# A nanobody interface on a Bacillus substrate-binding protein

The binder covered a largely helical surface on the branched-chain amino acid ABC transporter substrate-binding protein from Bacillus. One helix presented a run of acidic side chains, with nonpolar residues lying between it and a second helix. All structures and effects here were computed, and no binding was measured.

Target sequence, possibly a single domain of the protein: MSLRDLDTVDFMGYDEDKKVAYLIIVDEEDWKDEEKHIDLLEEKINLYLGFIESEEVYERYPEVKGYNFVIKIYGKYRCTKWGKEFLEKVDEVLVEAGYGFQYVHKPFDEPEQTNNITD

Starting nanobody (VHH): QVQLVESGGGLVQPGGSLRLSCAASGFTFKFYIMNWVRQPPGKGLEWVSDISIIGSRTTYVDSVEGRFTIIRDNDKKMVYLQMTSLKTEDTAVYYCAKDLLRLLPRALDHEGQGTQVTVSS

Here is the predicted structure of the unmutated complex.
């Protein structure tokens, strides 16, 4: 699963106590081509929004009905100044629309999570 | 301040062609999906087309697919709509609009005055 896979949600996590569902993006791209990277992130985020807004998320994960949704990105590489600026605007737009947003830098050596995420 | 300035409209016969332009300023252009929307006489706004931030993906409303082409130039901060095989149903004021994300319902916020396209015999 990767940023270039626009057909699937990479991972789903949730916190039953807080009633929060996390839709996880795994971003393994380096930031050498910033414009292409931002384009891929935007398209992947839009894929996840479409999954929620079409209500397909409830067909796949009926347990998250009534939950708040957070889009969470695990970035393998440290983002650039332009990348950070873009992500800050994404956060503003998502929060205004009623979503949460998180971006976490997870360096190259960390294993990918394949199931629920609690942190 | 955000500015979107549309131009290139006019009167054209059915089957004719036009190229609309949109000049953008006041925002980081390459962060935004760009759209064309239109307002036919006596009707509300209708979404026409959008283009991703590097131009890698374009989408169109069914009624214009195969006839219209959306193009962007990030260096010049320009969006274009190349229209061919124009029909009387395409008569409208055309506006460009920006979105950061594709949230539903589609944001139809436009900033400019638009450009009139009239398709008539």
């Amino acid at each position: 699963m990767s940023l270039r896979d626009l057909d699937t949600v990479d991972f789903m996590g949730y916190d039953e106590d807080k009633k929060v569902a996390y839709l996880i993006i795994v971003d393994e791209e380096d930031w050498k081509d910033e414009e292409k990277h931002i384009d891929l992130l935007e398209e992947k985020i839009n894929l996840y929004l479409g999954f929620i807004e079409s209500e397909e998320v409830y067909e796949r994960y009926p347990e998250v009905k009534g939950y708040n949704f957070v889009i969470k990105i695990y970035g393998k590489y440290r983002c650039t100044k332009w990348g950070k600026e873009f992500l800050e605007k994404v956060d503003e737009v998502l929060v205004e629309a009623g979503y949460g947003f998180q971006y976490v830098h997870k360096p190259f050596d960390e294993p990918e999570q394949t199931n629920n995420i609690t942190d | 301040q955000v500015q979107l300035v549309e131009s290139g409209g006019g009167l054209v016969q059915p089957g004719g062609s036009l190229r609309l332009s949109c000049a953008a300023s006041g925002f980081t252009f390459k962060f935004y999906i760009m759209n064309w929307v239109r307002q036919p006489p006596g009707k509300g706004l209708e979404w026409v087309s959008d283009i991703s931030i590097i131009g890698s993906r374009t989408t169109y409303v069914d009624s214009v697919e195969g006839r219209f082409t959306i193009i962007r130039d990030n260096d010049k901060k320009m969006v274009y709509l190349q229209m061919t095989s124009l029909k009387t149903e395409d008569t409208a004021v055309y506006y460009c609009a920006k979105d950061l994300l594709r949230l539903l319902p589609r944001a139809l916020d436009h900033e400019g005055q638009g450009t009139q396209v009239t398709v008539s015999s």

Numbering is sequential along each chain and follows no antibody scheme. Each trial modified the best design so far, the incumbent, and was compared with it. Substitutions were carried forward only where stated.

## CDR1 and CDR2 around the target's W82 and I38

Trial 1 made F31I and I54F. Binder F31 had rested against target I38, W82, E85, F86 and K89, and I54 against target E35, K36 and D39. The predicted effect was strongly negative. The variant had no reliable placement, perhaps because a ring was lost from an aromatic patch or added beside a charged one.

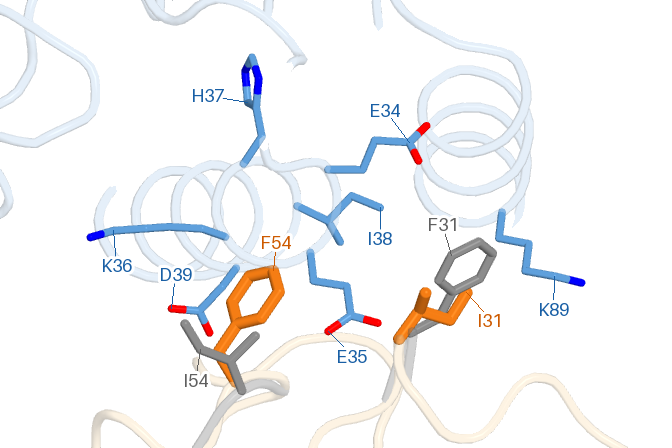
F31I and I54F near target E35, I38, D39 and K89, with old side chains gray, new ones orange and target residues blue. The close-ups each come from a single predicted structure, whose polar contacts are dashed; the text follows the consensus of the predictions, so the two can differ.

Trial 2 combined T28N, K30R, F31Y and I53T. T28, K30 and F31 had all touched target W82, K30 had paired with target E35, and I53 had met target I38, D39 and E42. The result was a large negative predicted effect, with the binding geometry unresolved. New hydroxyls at 31 and 53 may have suited their partly nonpolar surroundings poorly.

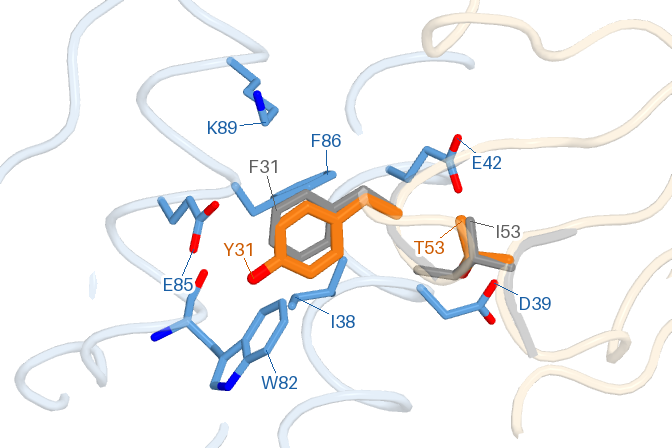
F31Y and I53T beside target I38, E42, W82 and F86.

Trial 3 introduced K30R, F31L, I33L and S52H. K30 and F31 had adjoined target W82, I33 had leaned on target E42, and S52 had grazed target D39 and E43. The prediction was sharply negative and gave no dependable pose. Losing the ring at 31 or crowding position 52 could have been responsible.

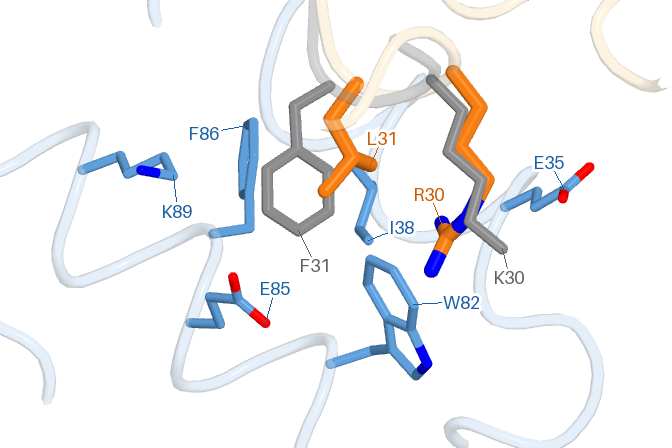
F31L and K30R with target E35, I38, W82 and F86.

## The loops along the acidic helix

Trial 4 made F31Y, I33T, I54L and R102K. F31 had occupied the target's W82 patch, I33 and I54 had lined the acidic helix, and R102 had a salt bridge to target E43 and a backbone hydrogen bond to target N46. The predicted effect was negative by a wide margin. Without a trustworthy complex, the cause remained open.

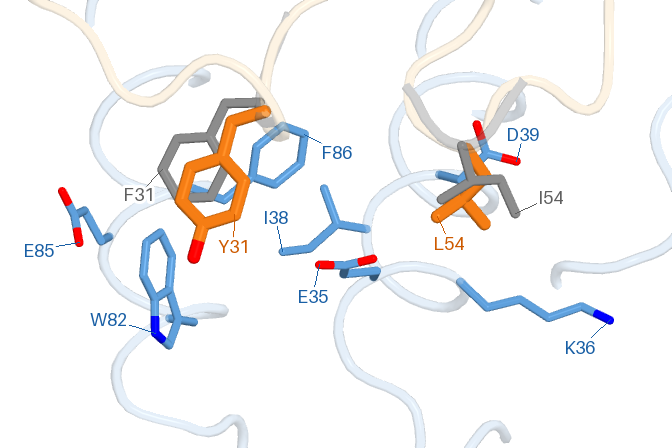
F31Y and I54L near target E35, D39, W82 and F86.

Trial 5 combined I33N, I53L, S56G and L103R. I33 had touched target E42, and I53 target I38, D39 and E42. S56 and the I53 backbone had hydrogen-bonded to target D39, while L103 had lain against target L49, A97 and Y99. The predicted effect was positive, and all four substitutions entered the incumbent.

N33 now hydrogen-bonded to target E42, as did the binder's L101 backbone. L53 reached target F86, and binder R57 gained a salt bridge to target D39. G56 made no lasting contact, and R103 kept only target A97. An amide plausibly suited the E42 carboxylate better than a hydrocarbon had, although no substitution was tested alone.

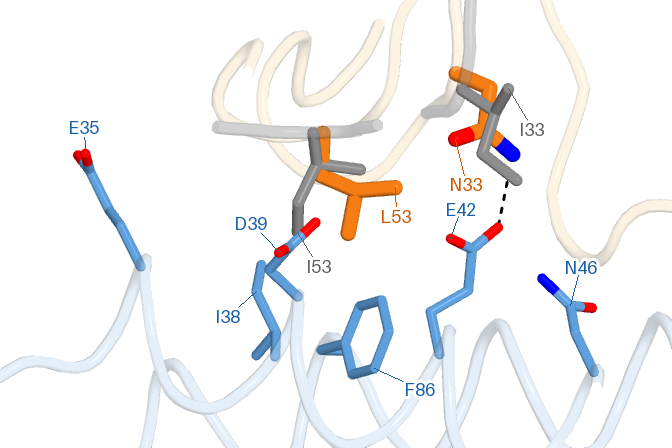
I53L and I33N with target I38, D39, E42 and F86.

Trial 6 tried F31V, L101I, R102L and R103Y. F31 had sat by target W82, L101 against target E42, I45, L49, V93 and L94, and the arginines at target N46 and A97. A strongly negative predicted effect followed, with no settled pose. Beta-branched residues may have fitted poorly at 31 and 101.

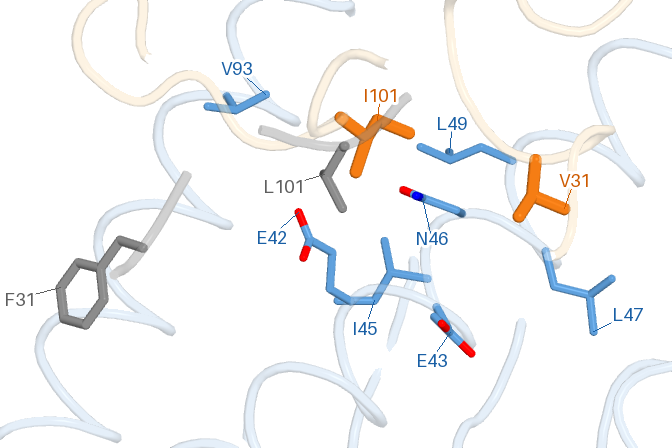
L101I and F31V, shown with target E42, I45, L49 and V93.

Trial 7 paired K30R with R102E. K30 had touched target W82 and formed a salt bridge with target E35, and the R102 backbone had bonded to target N46. The predicted effect was neutral, so the incumbent stayed. Those contacts survived, and binder R103 and L104 gained contacts with target N46 and L49, respectively. Arginine preserved the charge at 30, and position 102 probably tolerated charge reversal because it bonded through its backbone.

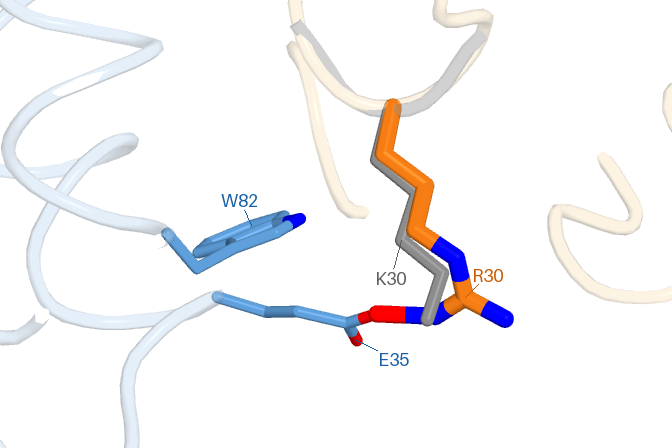
K30R beside target E35 and W82.

Trial 8 made L53I and R57N. L53 had contacted target I38, E42 and F86, while R57 had formed salt bridges with target D39 and E43. The predicted effect was large and negative, and no convincing pose emerged. Since the starting design had accommodated I53, the lost charge at 57 seemed the likelier cause.

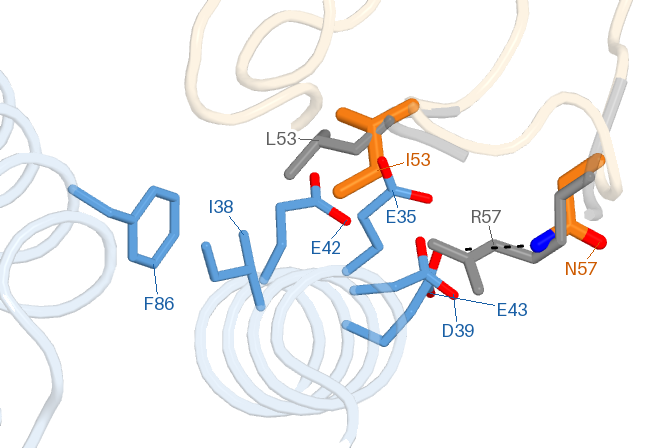
L53I and R57N near target I38, D39, E43 and F86.

Trial 9 introduced N33S and R103Y, where N33 had bonded to target E42 and R103 had touched target A97. The prediction turned strongly negative, leaving the binder's position uncertain. Serine may have been too short to keep the hydrogen bond, though the tyrosine could also have contributed.

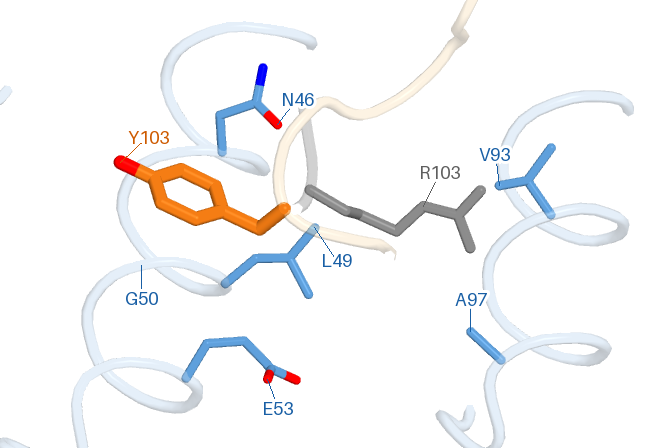
R103Y among target L49, G50, E53 and A97.

## CDR3 and the groove between the helices

Trial 10 combined R57N and L101N. R57 had paired with target D39 and E43, and L101 had occupied the groove lined by target I45, L49, V93 and L94. The predicted effect was heavily negative. No reliable complex formed in the model, possibly because the salt bridges were removed and a polar amide faced a nonpolar groove.

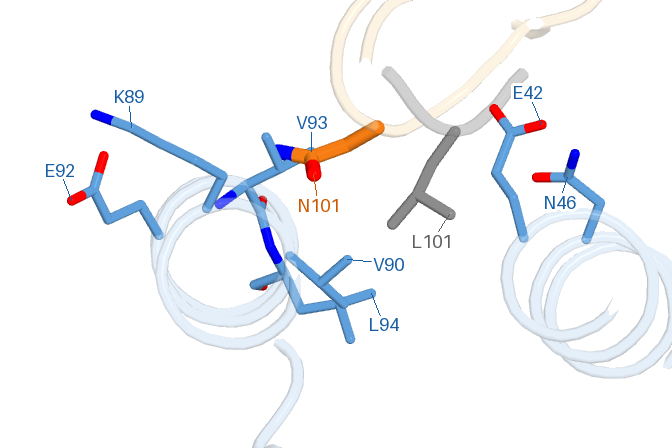
L101N with target E42, N46, V90, V93 and L94.

Trial 11 made F31M, L53I, I54L and R102L. F31 and L53 had shared target I38 and F86, I54 had covered target E35, K36 and D39, and R102 had bonded to target N46. Together the substitutions had a large negative predicted effect. The pose was indeterminate, suggesting that hydrophobicity could not stand in for shape.

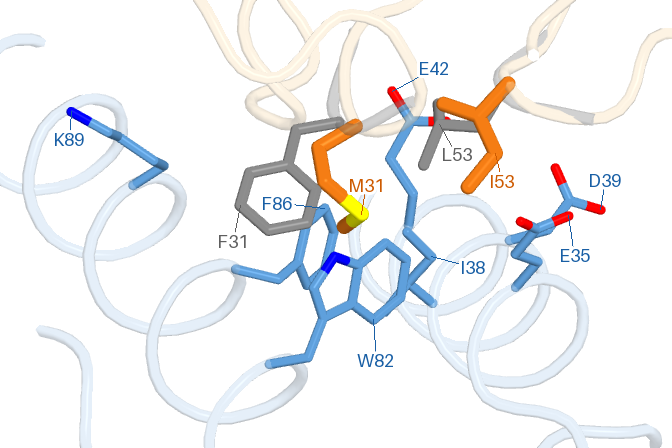
F31M and L53I beside target I38, E42, W82 and F86.

Trial 12 tested L100N and L101Y. L100 had lain against target E42, F86, K89, V90 and V93, next to L101 in the groove. The outcome was strongly negative in the prediction, with no credible placement. Both substitutions brought polar groups that may have been costly to bury.

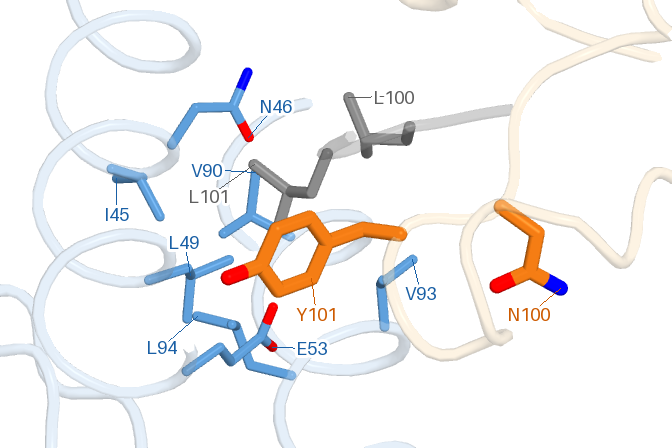
L101Y and L100N near target I45, L49, V90 and V93.

Trial 13 combined I54H, R57N, L101Y and L104I. I54 and R57 had met target D39, L101 had sat in the groove, and L104 had only brushed target E53. The predicted effect was steeply negative, and contacts could not be assigned. R57N and L101Y had each appeared in unfavorable variants, making them plausible but unproven causes.

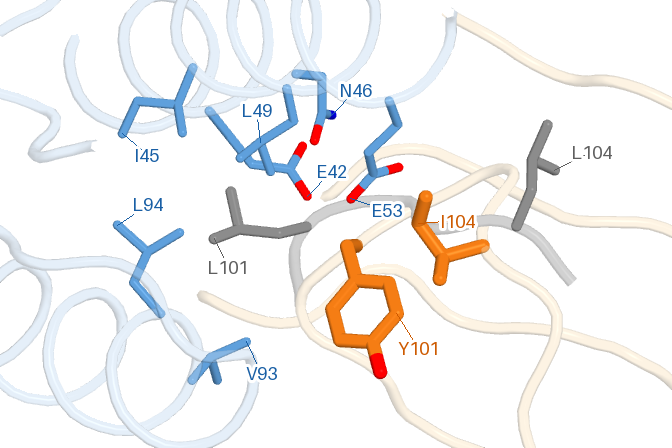
L101Y and L104I with target I45, L49, E53 and L94.

Trial 14 made N33Q and R103Y, replacing the partners of target E42 and A97. Its predicted effect was strongly negative, with no clear pose. Glutamine may have overshot the hydrogen-bonding position, but R103Y, shared with trial 9, could have explained both results.

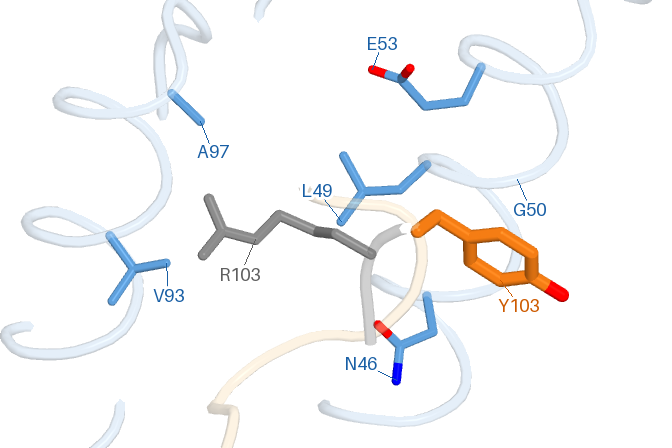
R103Y beside target N46, L49, V93 and A97.

Trial 15 introduced F31V, S52N, R57S and L101F. F31 had rested in the target's W82 patch, S52 had skimmed target D39, R57 had paired with target D39 and E43, and L101 had occupied the groove. The predicted effect was large and negative. With the pose unresolved, losses of the ring at 31 and the charge at 57 were only candidate explanations.

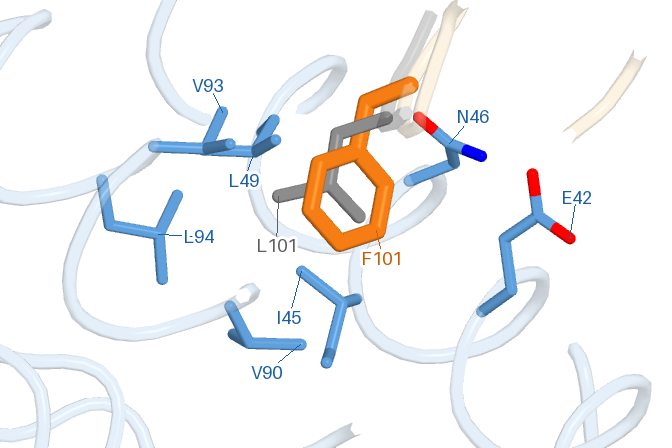
L101F among target I45, L49, V90, V93 and L94.

Trial 16 paired K30S with L101F. K30 had contacted target E35 and W82, and L101 had touched target E42, I45, L49, V93 and L94. The predicted effect was positive, and this variant became the incumbent.

F101 kept the leucine's contacts and added target N46 and V90, while S30 replaced the salt bridge to target E35 with a hydrogen bond. Binder R102 gained a salt bridge to target E43, and R57 lost its bridge to target D39. The ring probably filled the groove more fully, although K30S may have shared the credit. This also pointed to the other substitutions as the trouble in trial 15.

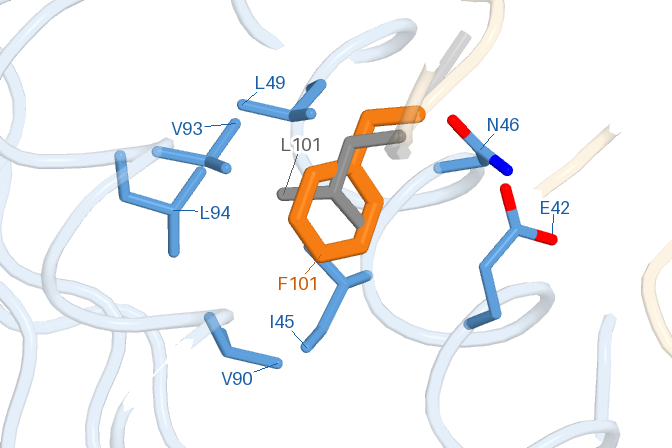
L101F with target E42, I45, N46, V90 and L94.

## Around the target's F86

Trial 17 made F31R and L53R, at positions that had both contacted target I38 and F86. The predicted effect was strongly negative. R31 formed a salt bridge with target E85, and R53 with target D39 and E42, but neither touched F86. Binder D99 also came close to the like-charged target E42. The new ion pairs apparently failed to repay the lost nonpolar packing.

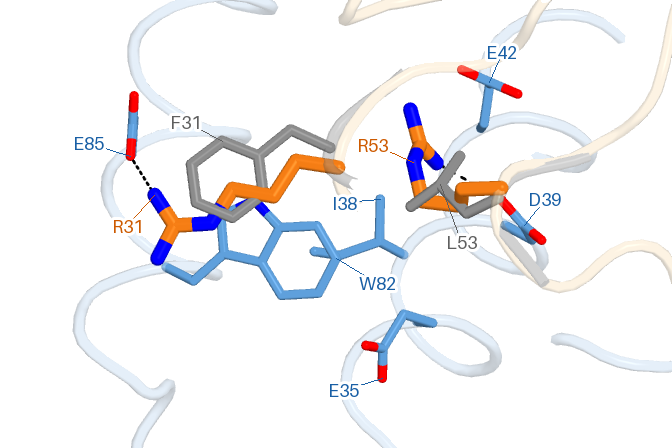
L53R and F31R near target D39, E42, W82 and E85.

Trial 18 combined L100F and R102G. L100 had touched target F86 and V90, and R102 had engaged target E43 and N46. A large negative predicted effect resulted. F100 additionally reached target K89 and V93, but G102 scarcely met N46, and F101 lost its backbone hydrogen bond to target E42. Glycine may have loosened the loop, or the added ring may have displaced it.

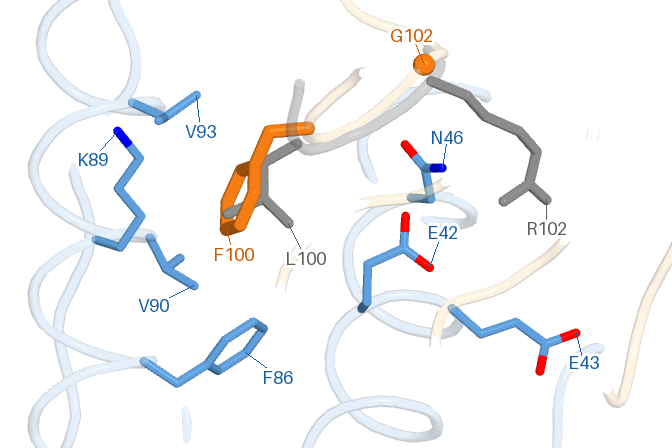
L100F and R102G with target E43, N46, F86 and V90.

Trial 19 made F31N and L53R. F31 had contacted target I38, W82, E85 and F86, and L53 target I38, D39, E42 and F86. The predicted effect was severely negative, and no dependable pose remained. As in trial 17, polar side chains seemed ill suited to covering I38 and F86.

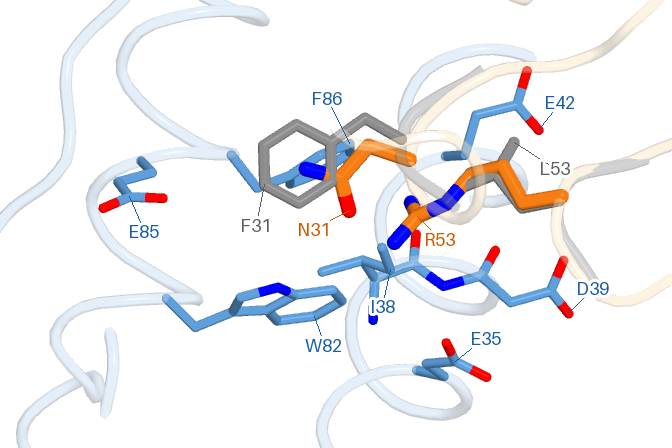
F31N and L53R beside target I38, E42, W82 and F86.

## The whole interface

The best design came from trial 16 and carried K30S, I33N, I53L, S56G, L101F and L103R. Their combined predicted effect relative to the start was strongly positive, and the interface was modelled with confidence.

Final sequence: QVQLVESGGGLVQPGGSLRLSCAASGFTFSFYNMNWVRQPPGKGLEWVSDISLIGGRTTYVDSVEGRFTIIRDNDKKMVYLQMTSLKTEDTAVYYCAKDLFRRLPRALDHEGQGTQVTVSS

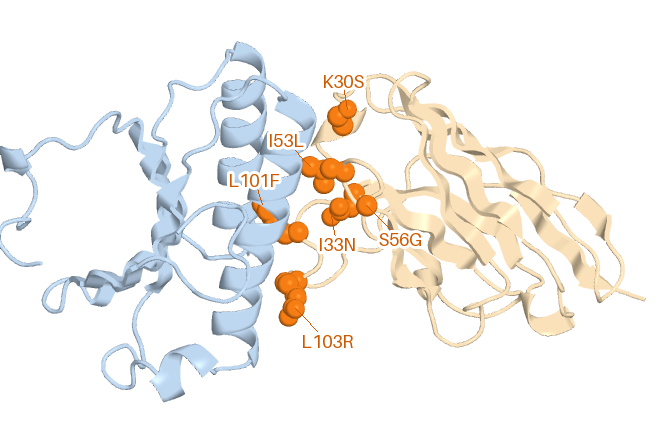
The final complex, with the target pale blue, the binder pale orange and side chains that differ from the start as orange spheres.

The predictions favored a nonpolar core: binder F31 against target I38, W82 and F86, leucines at 53 and 100 beside F86, and F101 in the groove of target I45, L49, V90, V93 and L94. Around it they favored polar partners for the acidic helix, with binder S30 at target E35, N33 at E42, and R57 and R102 at E43. The backbone of binder residues 101 to 103 added hydrogen bonds to target E42 and N46. Positive charge appeared dispensable at 30 and, in one background, at 102.

Because substitutions always came in groups, these preferences remained inferences. The predictions argued against replacing F31 or R57, putting polar groups at 100 or 101, placing glycine at 102 together with a ring at 100, and trading core packing for extra salt bridges, even on so acidic a target.